User: How can an antibody grip a helical surface where aromatic and aliphatic side chains lie among many acids? The target is a DUF3791 domain-containing protein from Clostridia, and the binder is an Fv.

Target sequence: MINEKEMDFVVYCVENLANYINEDSVKVFDLLDENELIEGYILKFYDILHTQGKVWIVEDLVEQLEKSGCDEYVSK

Starting Fv: VH: EVQLVQSGAEVKKPGESLKISCKGSGYTFTKHGIGWVRQMPGKGLEWMGVILPGISDTRYSPSFQGQVTISADKSISTAYLQWSSLKASDTAMYYCARVYHDDDVIGDGLLYDVWGKGTTVTVSS VL: QSVLTQPPSASGTPGQRVTISCSGSSSNIGSNYVYWYQQLPGTAPKLFIYRNNERPSGVPDRFSGSKSGTSASLAISGLRSEDEADYYCAADDDDVPSLVFGTGTKVTVL

The two are predicted to dock like this:
């Protein structure tokens, strides 16, 4: 069961990534979820990830998506 | 008590390699990042980079990318800073510091709550 | 490397208020939390202010932080001789996904 703090962090990641790539937040959530990054990365490593600033998180998530073959978000 | 214990002072010659250490104790090492900060004699603080041992991720300041290697050994709760070939301009005090961890706060950034006492590195010809 | 600009020095007599400025940009102070560190002579830095204006346990309430726009300020009210130290602001920088320190301010108690 995801607690409130973990849910807030998922929202933080999705919103900041959506702003960075100029995309709809729902589409960004679906993209992350389809690549197993919500549960398999963001939540799995919550303890260390949640302390990091927005740019660090966004760049990290872009890198994770690249490893999953989602290269269309490499534009930066 | 949370502590970062740094390795002892080093006196080296240009061209020599060096690896200095920062051992964390009193906390869960993989829940926190460890940053490295340089302070040249009589100068201010310069951020060098950070390692997040729990996810094996390292980030460098642009000024230090390619100049040093930051690494960690989780099994002994130790972070490292190393040079393959020292220069006289590497003469400085080097601090390690722990990234703050608050389960209730998202996005604090690279906030350092605990600092080591520093390792003095002297590189002279 | 980006830096936050601080005055090189500030001074006051015991009991006075001293203010240290920290000037940055929209990519650092404008978008991120500001921290302040005190460095006593010959010692490691110590966290004095985080999240712009919060104090860790053990830091006297005569130290206060504030932030406006792309600038931040540390104020020391009731200045004491033990406050003589170097003070550094710091913030994450969105354009350089890294931490940037201020240039440092030496506070002298006259």
């Amino acid at each position: 069961m995801i607690n409130e703090k973990e849910m807030d962090f998922v929202v933080y990641c999705v919103e900041n990534l959506a702003n960075y790539i100029n995309e709809d937040s729902v589409k960004v959530f679906d993209l992350l979820d389809e690549n197993e990054l919500i549960e398999g990365y963001i939540l799995k490593f919550y303890d260390i990830l949640h302390t990091q600033g927005k740019v660090w998180i966004v760049e990290d998530l872009v890198e994770q998506l690249e490893k999953s073959g989602c290269d269309e978000y490499v534009s930066k | 008590e949370v502590q970062l214990v740094q390795s002892g002072a080093e006196v080296k010659k240009p061209g020599e390699s060096l690896k200095i250490s920062c051992k964390g104790s009193g906390y869960t090492f993989t829940k926190h990042g460890i940053g490295w900060v340089r302070q040249m004699p009589g100068k201010g603080l310069e951020w060098m980079g950070v390692i997040l041992p729990g996810i094996s991720d390292t980030r460098y300041s642009p000024s230090f990318q390619g100049q040093v290697t930051i690494s960690a050994d989780k099994s002994i709760s130790t972070a490292y800073l190393q040079w393959s070939s020292l220069k006289a301009s590497d003469t400085a005090m080097y601090y390690c510091a722990r990234v703050y961890h608050d389960d209730d706060v998202i996005g604090d950034g690279l906030l350092y709550d605990v600092w080591g006492k520093g390792t003095t590195v002297t590189v002279s010809s | 490397q980006s830096v936050l600009t601080q005055p090189p020095s500030a001074s006051g007599t015991p009991g006075q208020r001293v203010t240290i400025s920290c000037s940055g940009s929209s990519s650092n102070i404008g978008s991120n939390y500001v921290y302040w560190y005190q460095q006593l002579p010959g010692t490691a830095p110590k966290l004095f202010i985080y999240r712009n204006n919060e104090r860790p346990s053990g830091v006297p309430d005569r130290f206060s932080g504030s932030k406006s726009g792309t600038s931040a300020s540390l104020a020391i009210s009731g200045l004491r001789s033990e406050d003589e130290a170097d003070y550094y602001c710091a913030a994450d920088d969105d354009d350089v996904p890294s931490l940037v320190f201020g240039t440092g301010t030496k506070v002298t108690v006259l």

Advisor: It has to cover the greasy patches while accommodating the charges around them. Every structure and binding outcome here is predicted, not measured. HC and LC mark the antibody's heavy and light chains, each numbered sequentially, and residues without those labels belong to the target.

User: What does HC Lys31→His do?

Advisor: Predicted affinity hardly moves, so the parent sequence stays. In CDR-H1, HC Lys31 forms a salt bridge with target Asp47. Histidine still lies against that acid and hydrogen-bonds to it, which may be compensation enough.

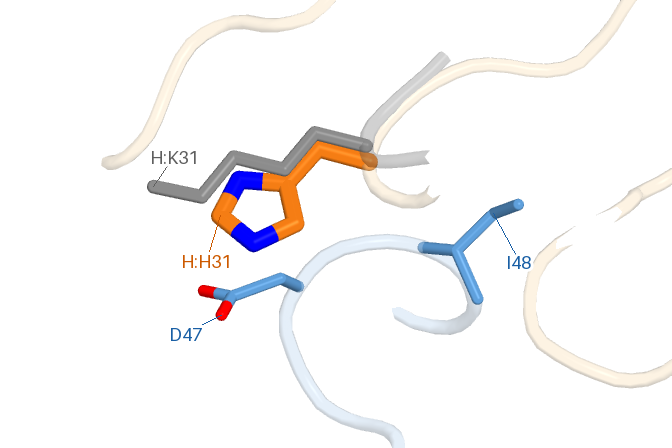
HC Lys31→His near target Asp47 and Ile48, with the old side chain gray, the new orange and the target blue. Here and below, any dashes link polar atoms that lie close in one sampled model; the text goes by what most predictions agree on, which may be fewer bonds.

User: And HC Val105→Glu/Gly107→Met with LC Asp94→Ile?

Advisor: Predicted affinity falls sharply, and the mutant has no reliable docked structure. In the parent, CDR-H3's HC Val105 grazes His50 and HC Gly107 bonds to it backbone to backbone, while CDR-L3's LC Asp94 pairs with Lys54. Crowding the glycine site or removing that charge pair could each be costly.

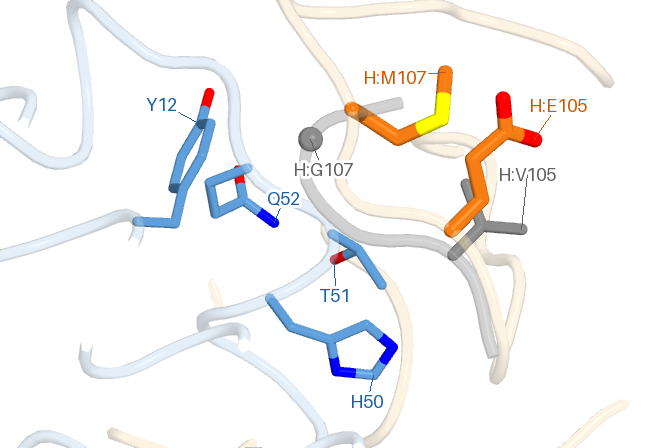
HC Val105→Glu/Gly107→Met with target Tyr12, His50, Thr51 and Gln52.

User: What about HC Gly54→Gln/His101→Glu?

Advisor: Predicted affinity rises, and this becomes the parent sequence. In CDR-H2, glutamine rests on Phe45 and Ile48, where glycine only brushed Phe45. HC Glu101 in CDR-H3 skims Asp47, His50 and Thr51 as histidine did, and HC Lys31 loses its salt bridge. The added packing is a plausible cause, though neither mutation is isolated.

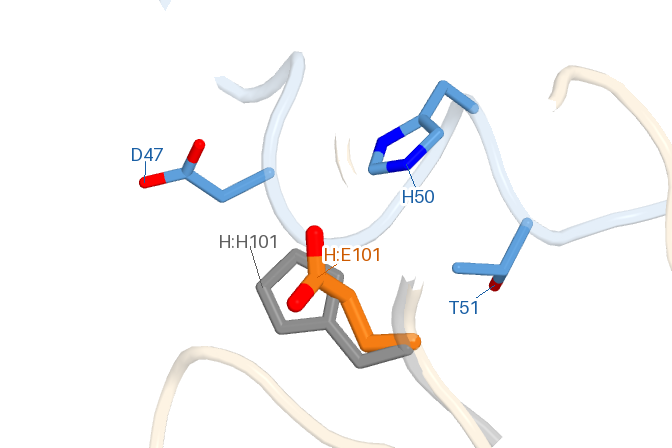
HC His101→Glu beside target Asp47, His50 and Thr51.

User: How does HC Val105→Glu/Asp108→Glu fare?

Advisor: It falls in predicted affinity. HC residue 105 stays marginal to His50, but HC Glu108 lacks the backbone hydrogen bond that aspartate makes with Thr51. Both acids carry the same charge, so the longer one may shift CDR-H3 in this combination.

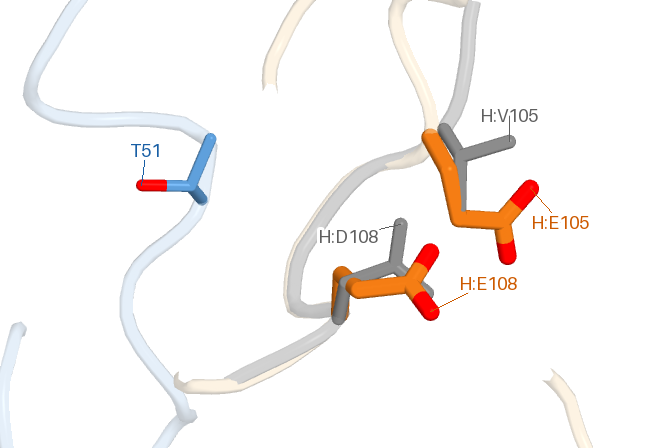
HC Val105→Glu/Asp108→Glu near target Thr51.

User: Take HC Gln54→Leu/Val105→Glu with LC Glu54→Lys.

Advisor: Predicted affinity falls. Leucine covers Phe45 and Ile48 as glutamine does, HC Glu105 only grazes His50, and LC residue 54 in CDR-L2 has no lasting target contact in either form. These contacts leave the loss unexplained.

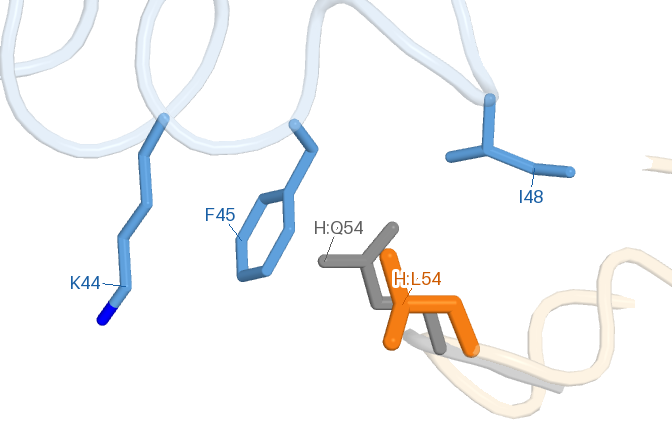
HC Gln54→Leu with target Lys44, Phe45 and Ile48.

User: And HC Gln54→Leu/Val105→Glu/Tyr112→Phe?

Advisor: Here too predicted affinity falls. HC residues 54 and 105 keep their contacts, and HC residue 112 in CDR-H3 stays off the target with or without its hydroxyl. LC Pro97 loses contact with Val55, hinting at an indirect shift.

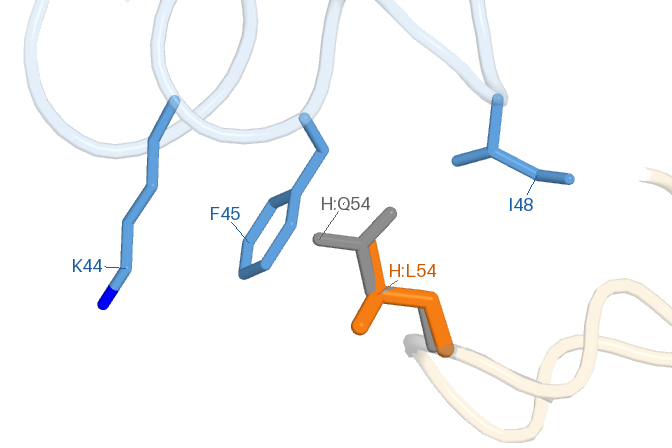
HC Gln54→Leu beside target Lys44, Phe45 and Ile48.

User: What happens with HC Lys31→Asn/Leu52→Phe?

Advisor: The mutant's predicted affinity falls. Asparagine, like lysine in this parent, only skims Asp47 and Ile48. In CDR-H2, phenylalanine meets Ile48, Gln52 and Trp56 just as leucine does, and HC Ile55 gains contact with Ile48. The rigid ring might fit less comfortably, but no lost contact shows it.

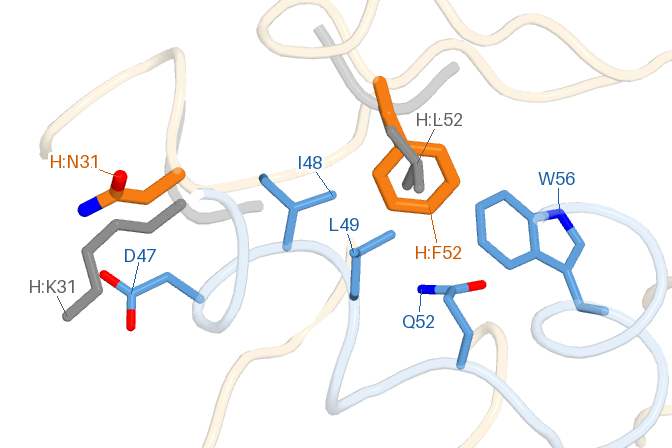
HC Lys31→Asn/Leu52→Phe among target Asp47, Ile48, Leu49, Gln52 and Trp56.

User: How about HC Tyr100→Arg/Asp108→Glu/Tyr112→Phe?

Advisor: Predicted affinity holds about level, and the parent is kept. Within CDR-H3, arginine brushes Thr51 as tyrosine did, HC Glu108 retains the backbone bond to Thr51, and HC Phe112 stays clear. HC Glu101 gains a hydrogen bond to His50 without evident benefit.

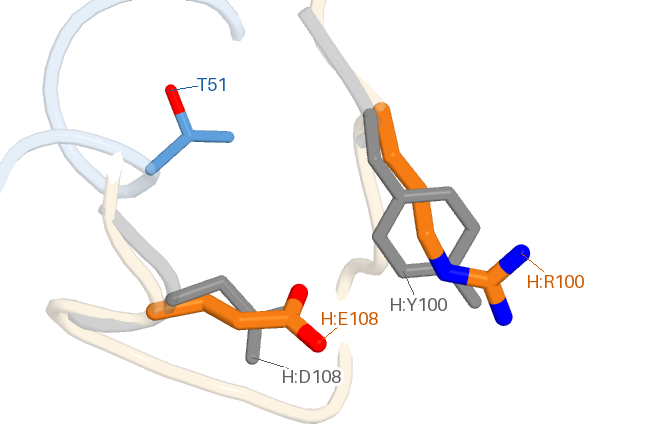
HC Tyr100→Arg/Asp108→Glu around target Thr51.

User: What of HC Gly33→Tyr/Arg59→Lys?

Advisor: Predicted affinity falls steeply, leaving no dependable model of the complex. HC Gly33 in CDR-H1 sits just off Ile48, where a ring may not fit. HC Arg59 in CDR-H2 lies on Trp56 and forms salt bridges with Glu59 and Asp60. Lysine keeps the charge but lacks the flat, branching guanidinium group. Either change could be responsible.

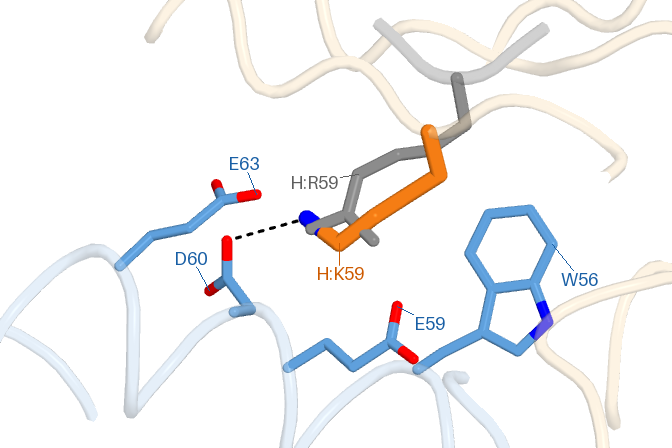
HC Arg59→Lys facing target Trp56, Glu59, Asp60 and Glu63.

User: And just HC Tyr100→Arg/Asp108→Glu?

Advisor: There is little change in predicted affinity, and the parent stands. The light touch and the backbone bond at Thr51 persist, and HC Glu101 again bonds to His50. The hydroxyl of HC Tyr112 therefore seems unimportant in this setting.

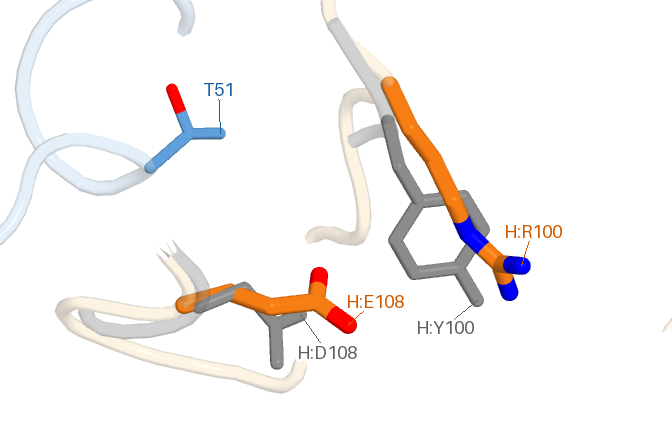
HC Tyr100→Arg/Asp108→Glu next to target Thr51.

User: What does HC Lys31→Arg/Ile106→Tyr/Gly109→Phe give?

Advisor: A large fall in predicted affinity. Arginine restores the salt bridge to Asp47, and in CDR-H3 tyrosine adds His50 to isoleucine's contacts with Asp8, Phe9 and Tyr12. However, HC Phe109 loses glycine's backbone bond to Thr51, and HC Asp108 loses its own. Glycine permits tight turns and close approach, so the added bulk probably disturbs a pairing worth more than the new contacts.

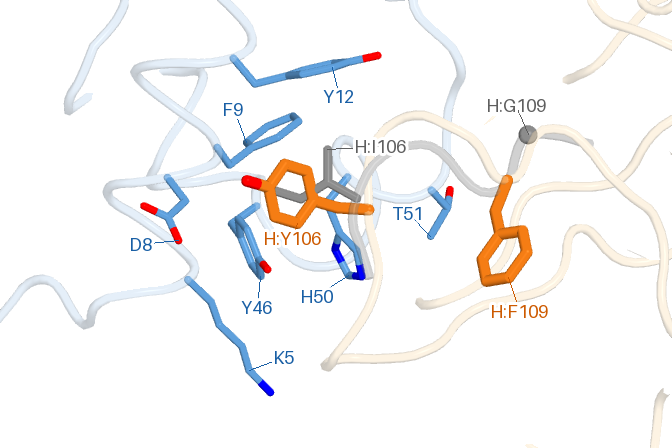
HC Ile106→Tyr/Gly109→Phe with target Asp8, Phe9, Tyr12, His50 and Thr51.

User: What about HC Asp108→Glu alone?

Advisor: On this parent, predicted affinity falls. The backbone bond to Thr51 survives, and HC Glu101 and HC Val105 gain hydrogen bonds to His50, but HC Gln54 comes off Phe45. That lost packing may be the cost. HC Arg100 apparently offsets the penalty when the two are paired.

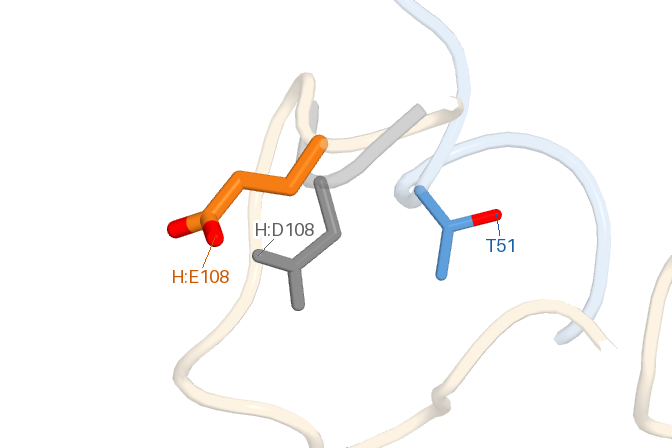
HC Asp108→Glu near target Thr51.

User: And HC Val105→Tyr/Gly107→His?

Advisor: Predicted affinity falls. Tyrosine reaches Phe9, where valine only grazed His50. Histidine, though, trades glycine's backbone bond to His50 for glancing contacts from His50 to Gly53, and HC Asp108 loses its bond to Thr51. Again, replacing a CDR-H3 glycine seems to disrupt backbone pairing.

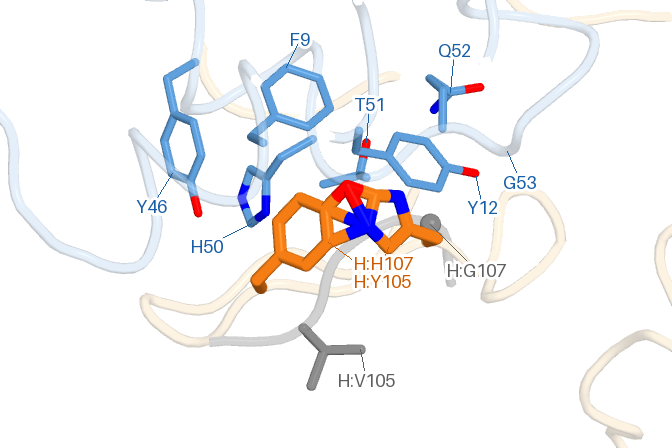
HC Val105→Tyr/Gly107→His with target Phe9, Tyr12, His50, Thr51, Gln52 and Gly53.

User: How does HC Leu52→Phe/Asp103→Ile do?

Advisor: Its predicted affinity falls. In CDR-H3, isoleucine packs against Tyr46 and bonds to it through the backbone, where aspartate only skimmed Lys5 and His50. HC Lys31 also regains its salt bridge. Yet HC Phe52 keeps Ile48 while losing Gln52 and Trp56. Both phenylalanine mutants lose ground, suggesting that leucine suits this spot better.

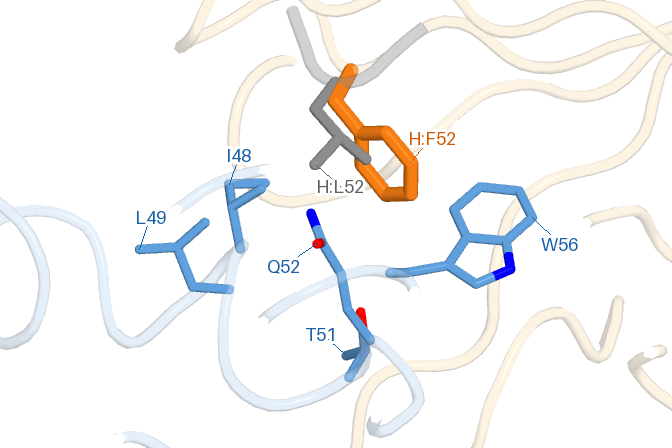
HC Leu52→Phe among target Ile48, Leu49, Thr51, Gln52 and Trp56.

User: What about HC Val105→Glu by itself?

Advisor: Predicted affinity is essentially unchanged, so the parent remains. Glutamate brushes Thr51 as well as His50, and HC Glu101 gains a hydrogen bond to Thr51. The position seems peripheral enough to accept a charge.

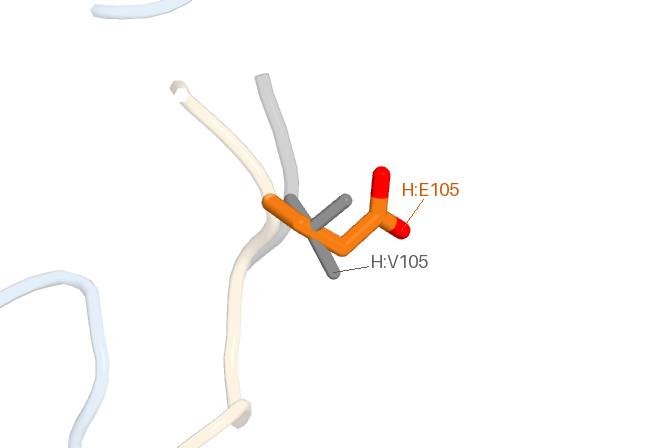
HC Val105→Glu, with no target residue close enough to be drawn.

User: And HC Gln54→Leu/Val105→Glu with LC Leu99→Gly?

Advisor: Predicted affinity rises, making this the parent sequence. HC Leu54 rests on Phe45 but leaves Ile48, HC Glu105 still grazes His50, and HC Glu101 now packs against Asp47. LC residue 99 in CDR-L3 has no lasting target contact before or after. Since the same heavy-chain pair loses with other partners, the glycine may help indirectly, perhaps by letting the loops settle differently.

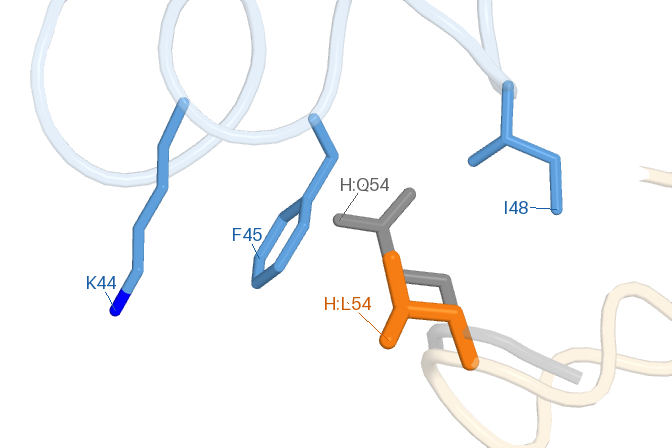
HC Gln54→Leu near target Lys44, Phe45 and Ile48.

User: What does HC Asp108→Glu do on this parent?

Advisor: Now predicted affinity rises, and the mutation is carried forward. Either acid makes the backbone bond to Thr51, so the contacts do not explain the gain. The same mutation lowers predicted affinity on the previous parent, so its effect depends on the surrounding sequence.

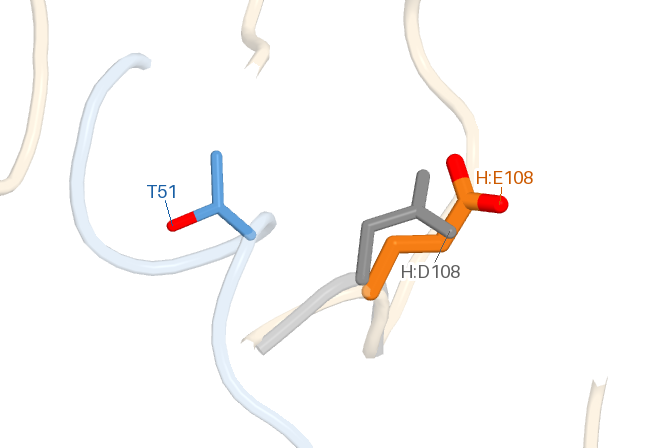
HC Asp108→Glu beside target Thr51.

User: And HC Leu52→Asn/Ile106→Thr?

Advisor: Predicted affinity falls sharply, with no trustworthy bound arrangement. In the parent, HC Leu52 nestles among Ile48, Leu49, Gln52 and Trp56, and HC Ile106 lies on Phe9 and Tyr12. Polar replacements probably cover these greasy surfaces poorly, though their separate costs are unknown.

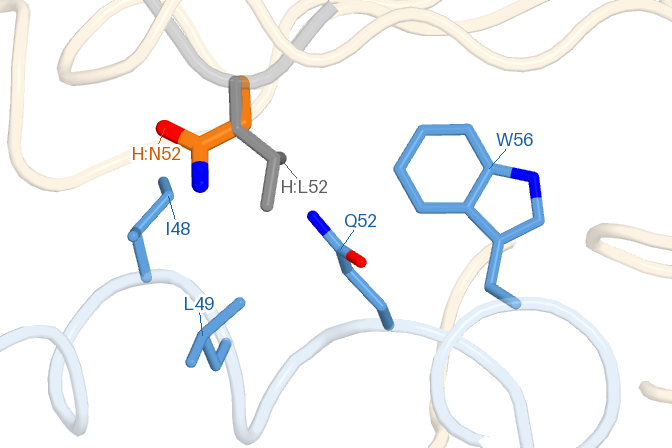
HC Leu52→Asn among target Ile48, Leu49, Gln52 and Trp56.

User: Which sequence comes out best overall?

Advisor: The one carrying HC Gly54→Leu/His101→Glu/Val105→Glu/Asp108→Glu and LC Leu99→Gly. Its predicted affinity is far above the starting Fv's, and its interface is modelled with confidence.

Final Fv: VH: EVQLVQSGAEVKKPGESLKISCKGSGYTFTKHGIGWVRQMPGKGLEWMGVILPLISDTRYSPSFQGQVTISADKSISTAYLQWSSLKASDTAMYYCARVYEDDDEIGEGLLYDVWGKGTTVTVSS VL: QSVLTQPPSASGTPGQRVTISCSGSSSNIGSNYVYWYQQLPGTAPKLFIYRNNERPSGVPDRFSGSKSGTSASLAISGLRSEDEADYYCAADDDDVPSGVFGTGTKVTVL

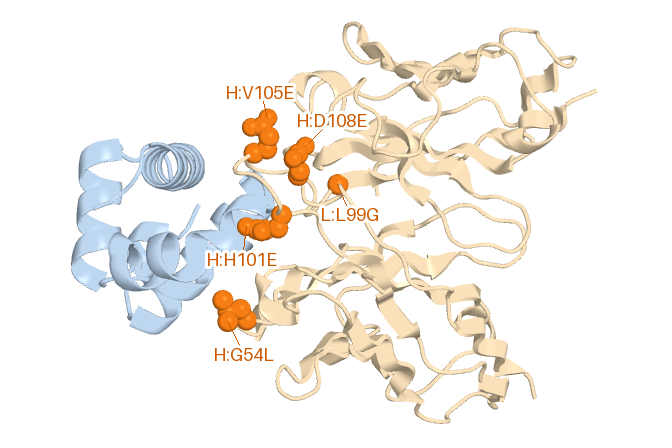
The final complex, with the target pale blue, the antibody pale orange and side chains that differ from the start as orange spheres.

User: So what does this target want from a binder?

Advisor: The predictions favor aliphatic side chains on its hydrophobic patches: HC Leu52 against Ile48, Leu49 and Trp56, HC Leu54 and HC Ile55 on Phe45, and HC Ile106 on Phe9 and Tyr12. They also favor backbone pairing of HC residues 107 to 109 with His50 and Thr51, with glycine at both ends. Complementary charges flank these contacts, with HC Arg59 meeting Asp60 and Glu63 in the final model and LC Asp94 meeting Lys54.

Glutamate at HC position 108 helps only in the right background, and positions off the target, such as LC 99, may still matter. Judging from mutants with several changes, the things to avoid are bulk at those CDR-H3 glycines, an aromatic ring at HC position 52, and polar replacements for HC Leu52 and HC Ile106.